Scientist: The target is a cupin type-2 domain-containing protein from Desulfovibrio subterraneus: MLNNPFLNSHIALADADICCSEVSWNPHPAFTGVALRHMVTSGHTQGRFSIHLVRVDPGCVLETHNHPDNWEFHSVVSGSARCELDGRITEYAAGVCGVMPQGVAHKVVAGDDGVFILATFVPALL

The starting minibinder is: MSEAEEILQDKNLLQNLKLLFSDFPEDSPYVKAFYAEFSKKDRKIFKKWEKEYRRQKKERRKQQQ

The two are predicted to dock like this:
């Protein structure tokens, strides 16, 4: 079982807390074995950024895609994966980060234990 | 209530739909595969919603410049 401190913690806002355990897992609409918790959304930041906890199940793939309107920053929380960013390969493990420029193709192949990634989007994705 | 109307009223399913249309253009195979699962009636409801969602995203982007 992957250790992930973002599953049961909280997010402090100026006037409230978001309880992370109460944020639903949403299956990715396109990629099997990929799900997201939408932790910080447009409503919290006036559209300036959003933050999502991404789970990719063991051996599953966040297939090649891009974000036409957003830059994305990956912070690997736990587990392992191989990230292909426009042909370059980075081995993901806890503490590794990736910068996904707007419109640039990337793919994440989860290792045998899966991976959790905290993804930040600028501007907000949702 | 139709299946499309039920999905559009469900907080989690609506967020999932927003993700689909945020990351993929209208002609994406992923968008086409989503629509292939629904009746003609439901597709019409979703298409109306999709058009408005994409219009609102474009307006927000202009205002951020």
């Amino acid at each position: 079982m992957l250790n992930n401190p973002f599953l049961n913690s909280h997010i402090a806002l100026a006037d409230a807390d978001i309880c992370c355990s109460e944020v639903s897992w949403n299956p990715h609409p396109a990629f099997t074995g990929v799900a997201l918790r939408h932790m910080v959304t447009s409503g919290h930041t006036q559209g300036r950024f959003s933050i999502h906890l991404v789970r990719v199940d063991p051996g599953c793939v966040l297939e090649t895609h891009n974000h036409p309107d957003n830059w994305e920053f990956h912070s690997v929380v736990s587990g392992s994966a191989r990230c292909e960013l426009d042909g370059r390969i980075t081995e993901y493990a806890a503490g590794v980060c990736g910068v996904m420029p707007q419109g640039v193709a990337h793919k994440v192949v989860a290792g045998d234990d899966g991976v959790f990634i905290l993804a930040t989007f600028v501007p907000a994705l949702l | 209530m139709s299946e499309a109307e039920e999905i559009l009223q469900d907080k989690n399913l609506l967020q999932n739909l927003k993700l689909l249309f945020s990351d993929f253009p209208e002609d994406s195979p992923y968008v086409k595969a989503f629509y292939a699962e629904f009746s003609k009636k439901d597709r019409k409801i979703f298409k109306k919603w999709e058009k408005e969602y994409r219009r609102q995203k474009k307006e927000r982007r202009k205002q951020q410049q």

All structures and binding effects here are computed, and none is measured.

Would D to L at position 23 make the binder bind less well?

Colleague: No, it is predicted to bind far better, and becomes the parent, the design that edits build on. The starting binder cannot be placed reliably on the target. Now L23, in helix 2, nestles against target H28, P29, H67, F121 and L125, and its backbone hydrogen-bonds to H67. Leucine probably suits these rings and nonpolar side chains, where burying aspartate's charge would be costly.

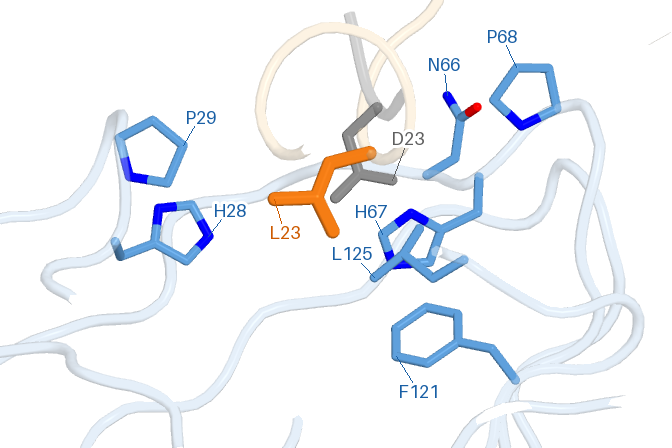
D to L at position 23, with the old side chain gray, the new one orange, and target residues including H28, H67, F121 and L125 blue. Throughout, dashed lines are the polar contacts of just the one model drawn; the text follows the consensus of the predictions, so the two can differ.

Scientist: Do Y to R at position 30 and R to L at position 61 give a stronger binder?

Colleague: No, predicted binding is about the same, so the parent stays. Binder residue 30 trades target A30, F31 and T64 for P29, while residue 61 still touches target D69 and P123 but loses its salt bridge. Binder L23 leaves target H67, and binder F24 exchanges target F31 for P29. The contacts don't explain why these losses cost so little.

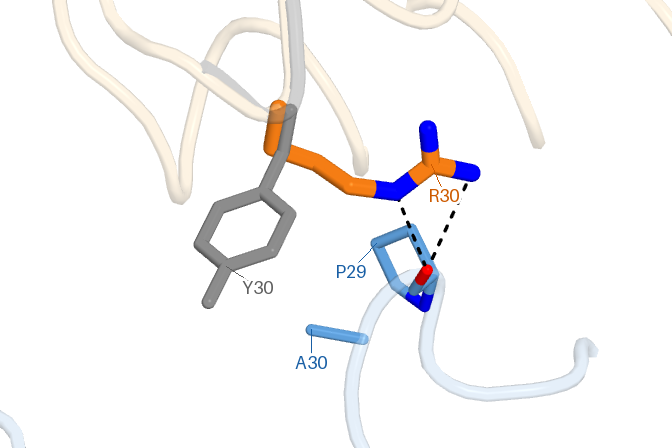
Y to R at position 30 near target P29 and A30, with the old binder laid onto the new pose.

Scientist: What verdict would you give F to K at position 24?

Colleague: Very unfavourable; predicted binding falls steeply. The parent's F24 reaches from a loop to target H28, A30, F31 and H65. With lysine, no dependable binding position emerges. A flexible, charged chain presumably cannot replace a ring among other rings.

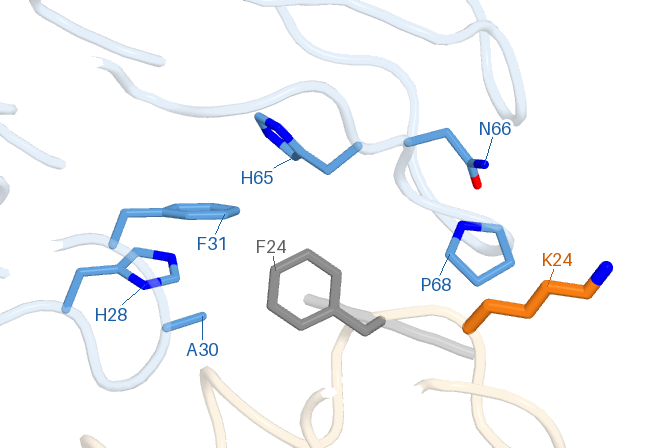
F to K at position 24, with target H28, A30, F31 and H65.

Scientist: Would the candidate with Y to K at position 53 bind less well than the parent?

Colleague: Yes, less well, as modelled. Y53, in binder helix 4, only grazes target L125 and L126. Lysine makes no lasting contact, and binder K57 loses its hydrogen bond to the target's L125 backbone. The tyrosine may help position its helix.

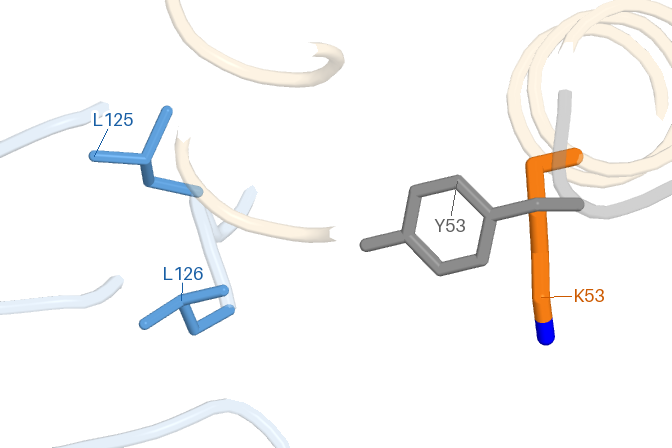
Y to K at position 53, beside target L125 and L126.

Scientist: Does L to V at position 23 make a stronger binder?

Colleague: No, it is predicted to be weaker. Of leucine's target partners, valine retains only L125. Binder F24, P25 and Y30 also lose their respective links to target H65, P68 and T64. Valine is nonpolar too, but seems too short to fill the site.

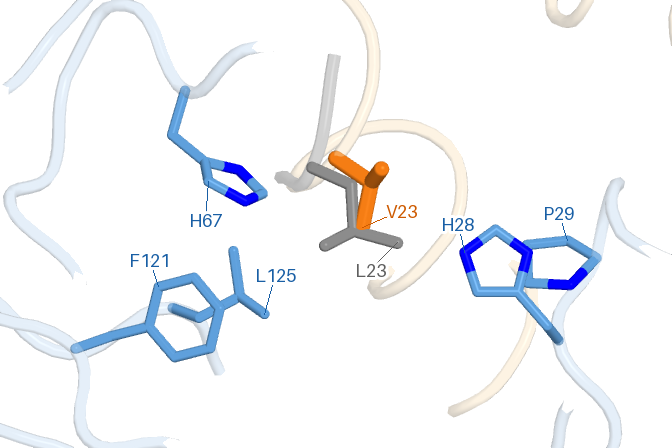
L to V at position 23, with target H28, P29, H67, F121 and L125.

Scientist: What is your verdict on L to Q at position 20 with F to Y at position 24?

Colleague: Unfavourable; computed binding goes down. Binder L20 rests on target P29, which glutamine hardly reaches. Binder residue 24 leaves target H28, A30, F31 and H65 for P29, and binder L23 loses target H67. New contacts with target N26 and S42 apparently don't compensate. Both edits add polarity, and either could be responsible.

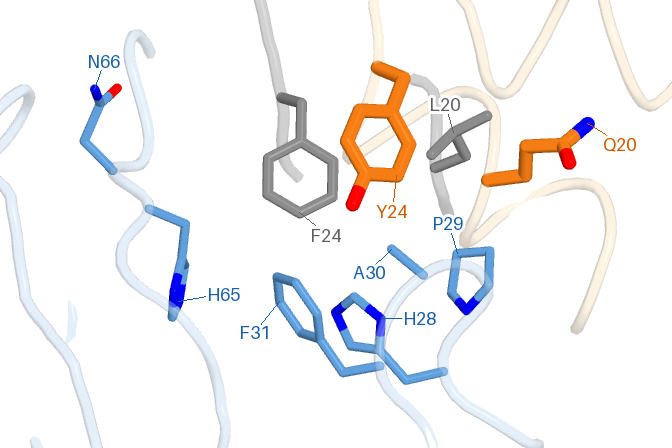
L to Q at position 20 and F to Y at position 24, with target H28, P29, F31 and H65.

Scientist: Would L to I at position 19 weaken binding?

Colleague: Yes, that is the prediction. L19, in binder helix 2, touches target P29, H38, L125 and L126. Isoleucine loses L125, and binder Q64 slips off target G47. Branching nearer the backbone probably fits less well, despite the equal size.

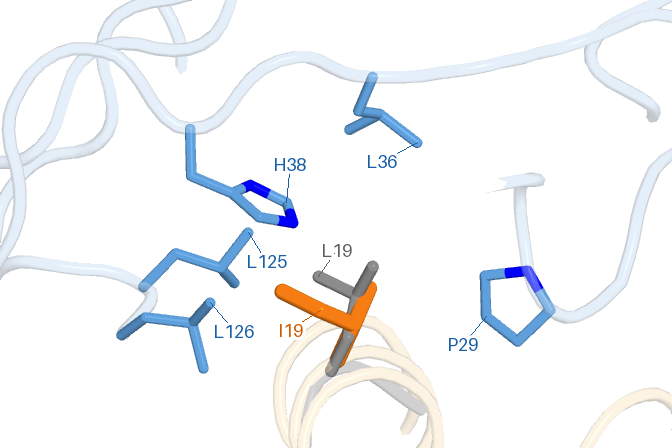
L to I at position 19, with target P29, H38, L125 and L126.

Scientist: Is the candidate with Q to L at position 15 and Q to L at position 64 stronger?

Colleague: Yes, it is predicted to be stronger, and becomes the parent. Binder residue 15 still skims target N26 and H38, and now L126 too. Binder residue 64 gives up a hydrogen bond to the target's Q46 backbone, keeps G47 and adds R48. Binder N16 gains a hydrogen bond to the target's P27 backbone. Extra nonpolar contact at the edges may help, though neither edit can be credited alone.

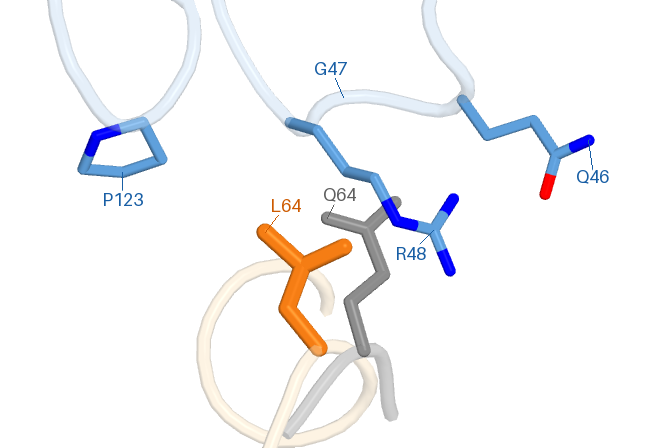
Q to L at position 64, near target Q46, G47 and R48.

Scientist: How would you judge L to R at position 19?

Colleague: Very unfavourable; expected binding drops sharply. Leucine's fit against target P29, H38, L125 and L126 gives way to a complex with no reliable arrangement. That largely nonpolar patch probably cannot accommodate a long, charged side chain.

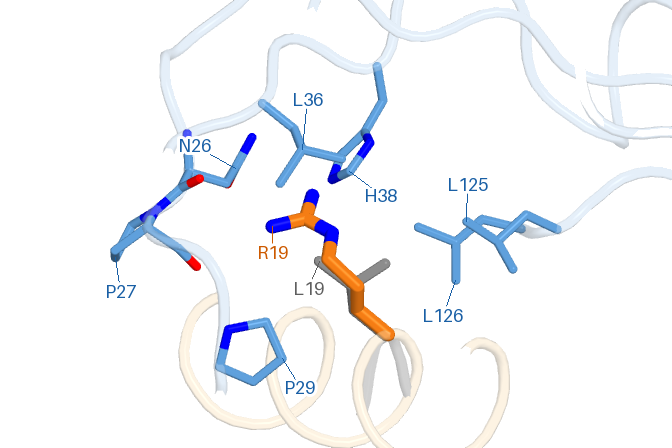
L to R at position 19 near target P29, H38, L125 and L126, with the candidate laid onto the parent's pose.

Scientist: Would N to K at position 16 with P to S at position 25 bind less well?

Colleague: No, it is predicted to bind better, and both edits join the parent. Binder residue 16 loses its hydrogen bond to target P27 but stays against P29. Serine in the binder's loop touches target P68, as proline does. These contacts don't account for the gain.

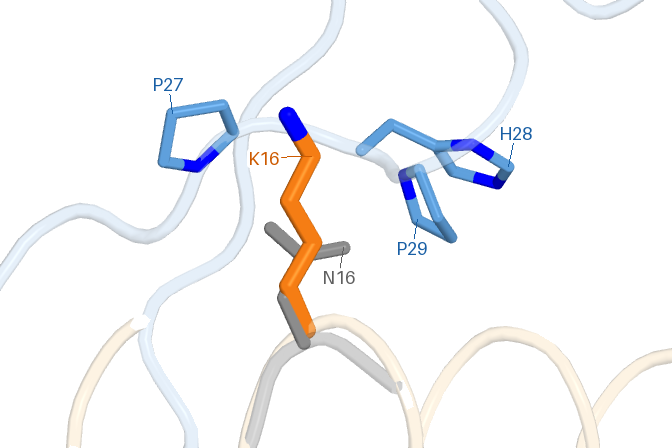
N to K at position 16, beside target P27, H28 and P29.

Scientist: Does K to R at position 57 strengthen binding?

Colleague: No, it is expected to bind about as well, so the parent keeps lysine. Arginine preserves the hydrogen bond to the target's L125 backbone and adds a salt bridge to target D69. That may add little because binder R61 already pairs with D69.

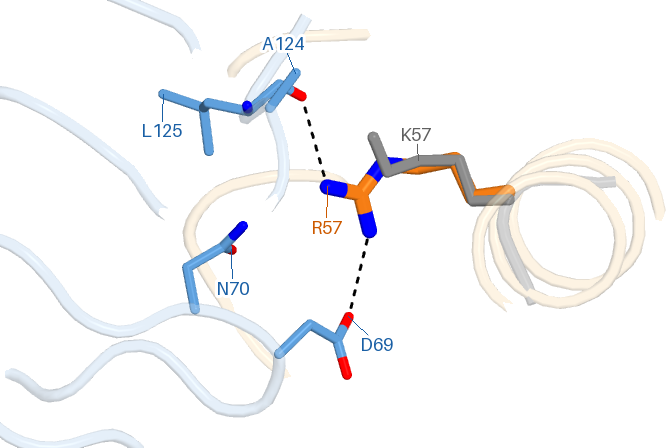
K to R at position 57, with target D69 and L125.

Scientist: What verdict goes to L to V at position 15 with L to M at position 23?

Colleague: Unfavourable; modelled binding declines. Binder residue 15 keeps its glancing contacts. Methionine holds target H28, H67 and L125, along with the backbone hydrogen bond, but loses P29 and F121. A poorer fit there is plausible, although the valine may contribute.

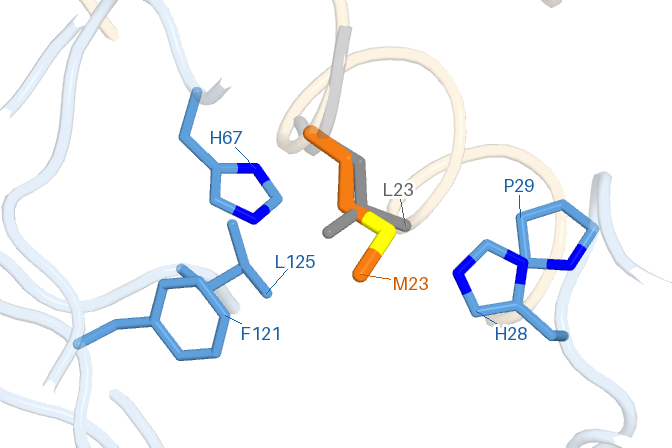
L to M at position 23, with target H28, P29, H67, F121 and L125.

Scientist: Would Y to F at position 30 with L to F at position 64 bind less well?

Colleague: Yes, less well, by prediction. Residue 30, in binder helix 3, keeps target A30 and F31 and adds E63, but loses the hydrogen bond to the T64 backbone. Binder residue 64 touches target Q46 as well as G47. The missing tyrosine hydroxyl may matter, but its effect isn't isolated.

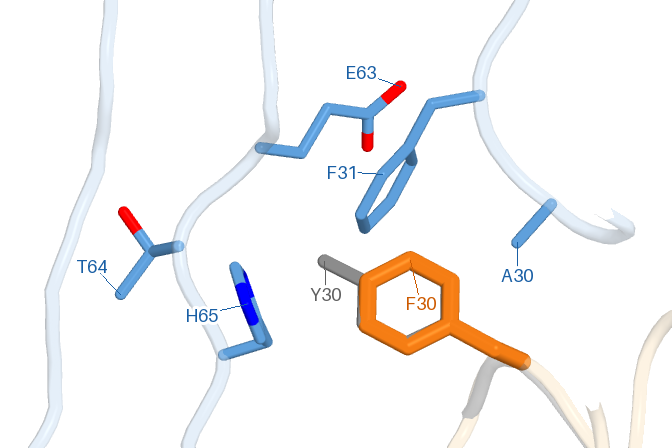
Y to F at position 30, near target A30, F31, E63 and T64.

Scientist: Is the candidate with E to K at position 37 stronger?

Colleague: No, computed binding is about level, and the parent stands. Neither side chain, in binder helix 3, consistently touches the target, which probably explains why reversing the charge matters little.

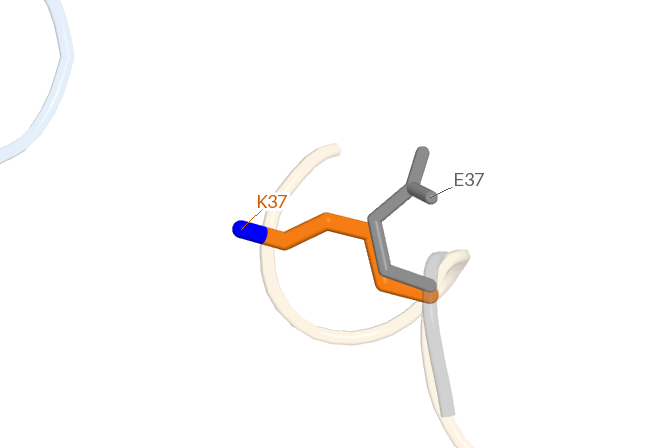
E to K at position 37, with no target residue close enough to be drawn.

Scientist: What is the verdict on L to D at position 20?

Colleague: Very unfavourable; predicted binding is far weaker. Aspartate still touches target P29, but binder L19 loses target L125, and binder L23 no longer rests against target H67 and F121. A charge here seems to unsettle the neighbouring leucines of helix 2.

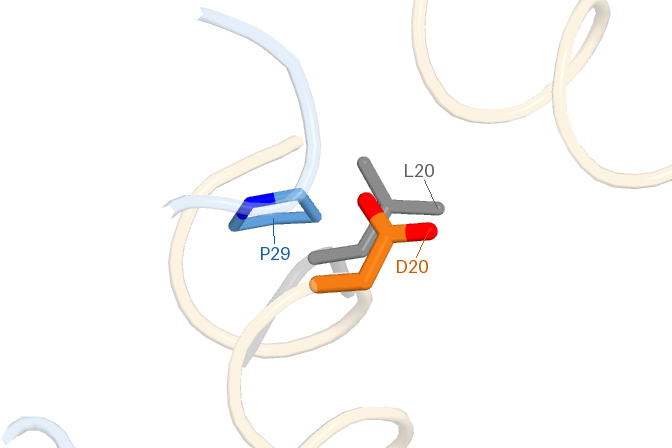
L to D at position 20, beside target P29.

Scientist: Would L to H at position 19 with L to E at position 64 bind less well?

Colleague: Yes, far less well, as modelled. Histidine gains target L36 but loses L125, glutamate only brushes target Q46 and G47, and binder L23 loses its packing against target H67. Both edits replace leucine with something polar, and their effects can't be separated.

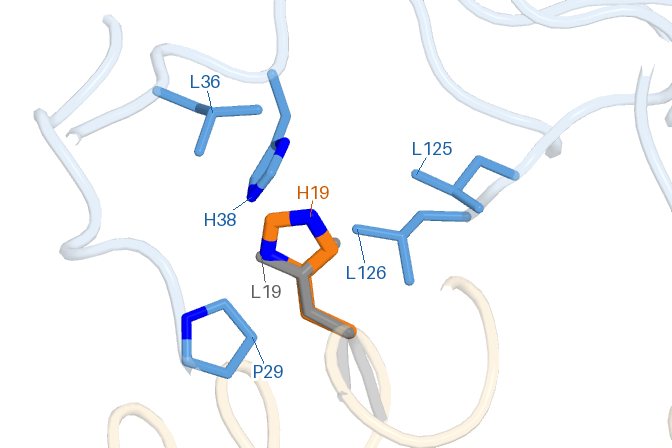
L to H at position 19, with target P29, L36, H38, L125 and L126.

Scientist: Do F to L at position 24 and L to F at position 64 give a stronger binder?

Colleague: No, a far weaker one is predicted. Binder residue 24 keeps only target H65, while residue 64 adds target R48. Binder K16 loses target P29, and binder L19 loses target L125 and L126. Removing the ring at 24 is a likely cause, though the other edit may share the blame.

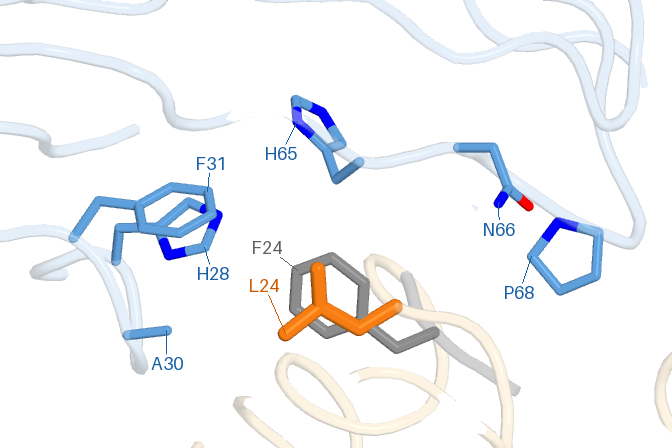
F to L at position 24, with target H28, A30, F31 and H65.

Scientist: Which design comes out best overall?

Colleague: The current parent, with a confidently modelled interface and far better predicted binding than the start. It carries Q to L at positions 15 and 64, N to K at position 16, D to L at position 23 and P to S at position 25: MSEAEEILQDKNLLLKLKLLFSLFSEDSPYVKAFYAEFSKKDRKIFKKWEKEYRRQKKERRKQLQ

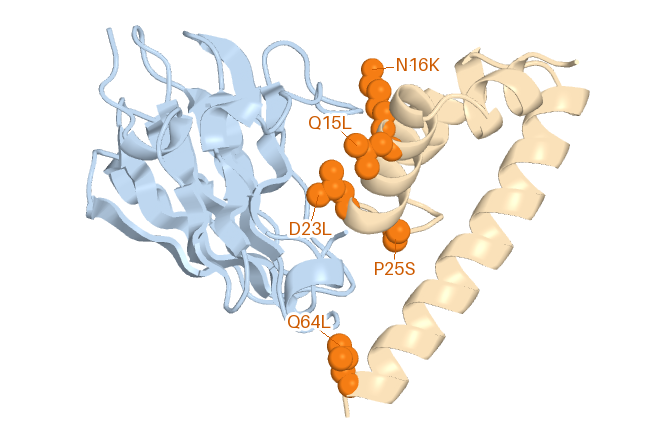
The whole final complex, with the target pale blue, the binder pale orange and side chains that differ from the start as orange spheres.

Scientist: So what does this target want from a binder?

Colleague: The predictions favour leucines at binder positions 19, 20 and 23, together covering target P29, H38, H67, F121 and L125, and phenylalanine at 24 against target H28, A30, F31 and H65.

Around that centre, binder S22 and K57 hydrogen-bond to the target's L125 backbone, binder Y30 to its T64 backbone, and binder R61 pairs with target D69, though none is shown to be essential. The binder's Y53 seems worth keeping, while L15 with L64, and K16 with S25, are favoured as pairs.

Above all, the predictions argue against charge at binder positions 19, 20, 23 and 24. Shape appears to matter too, since even isoleucine at 19 or valine at 23 lowers expected binding.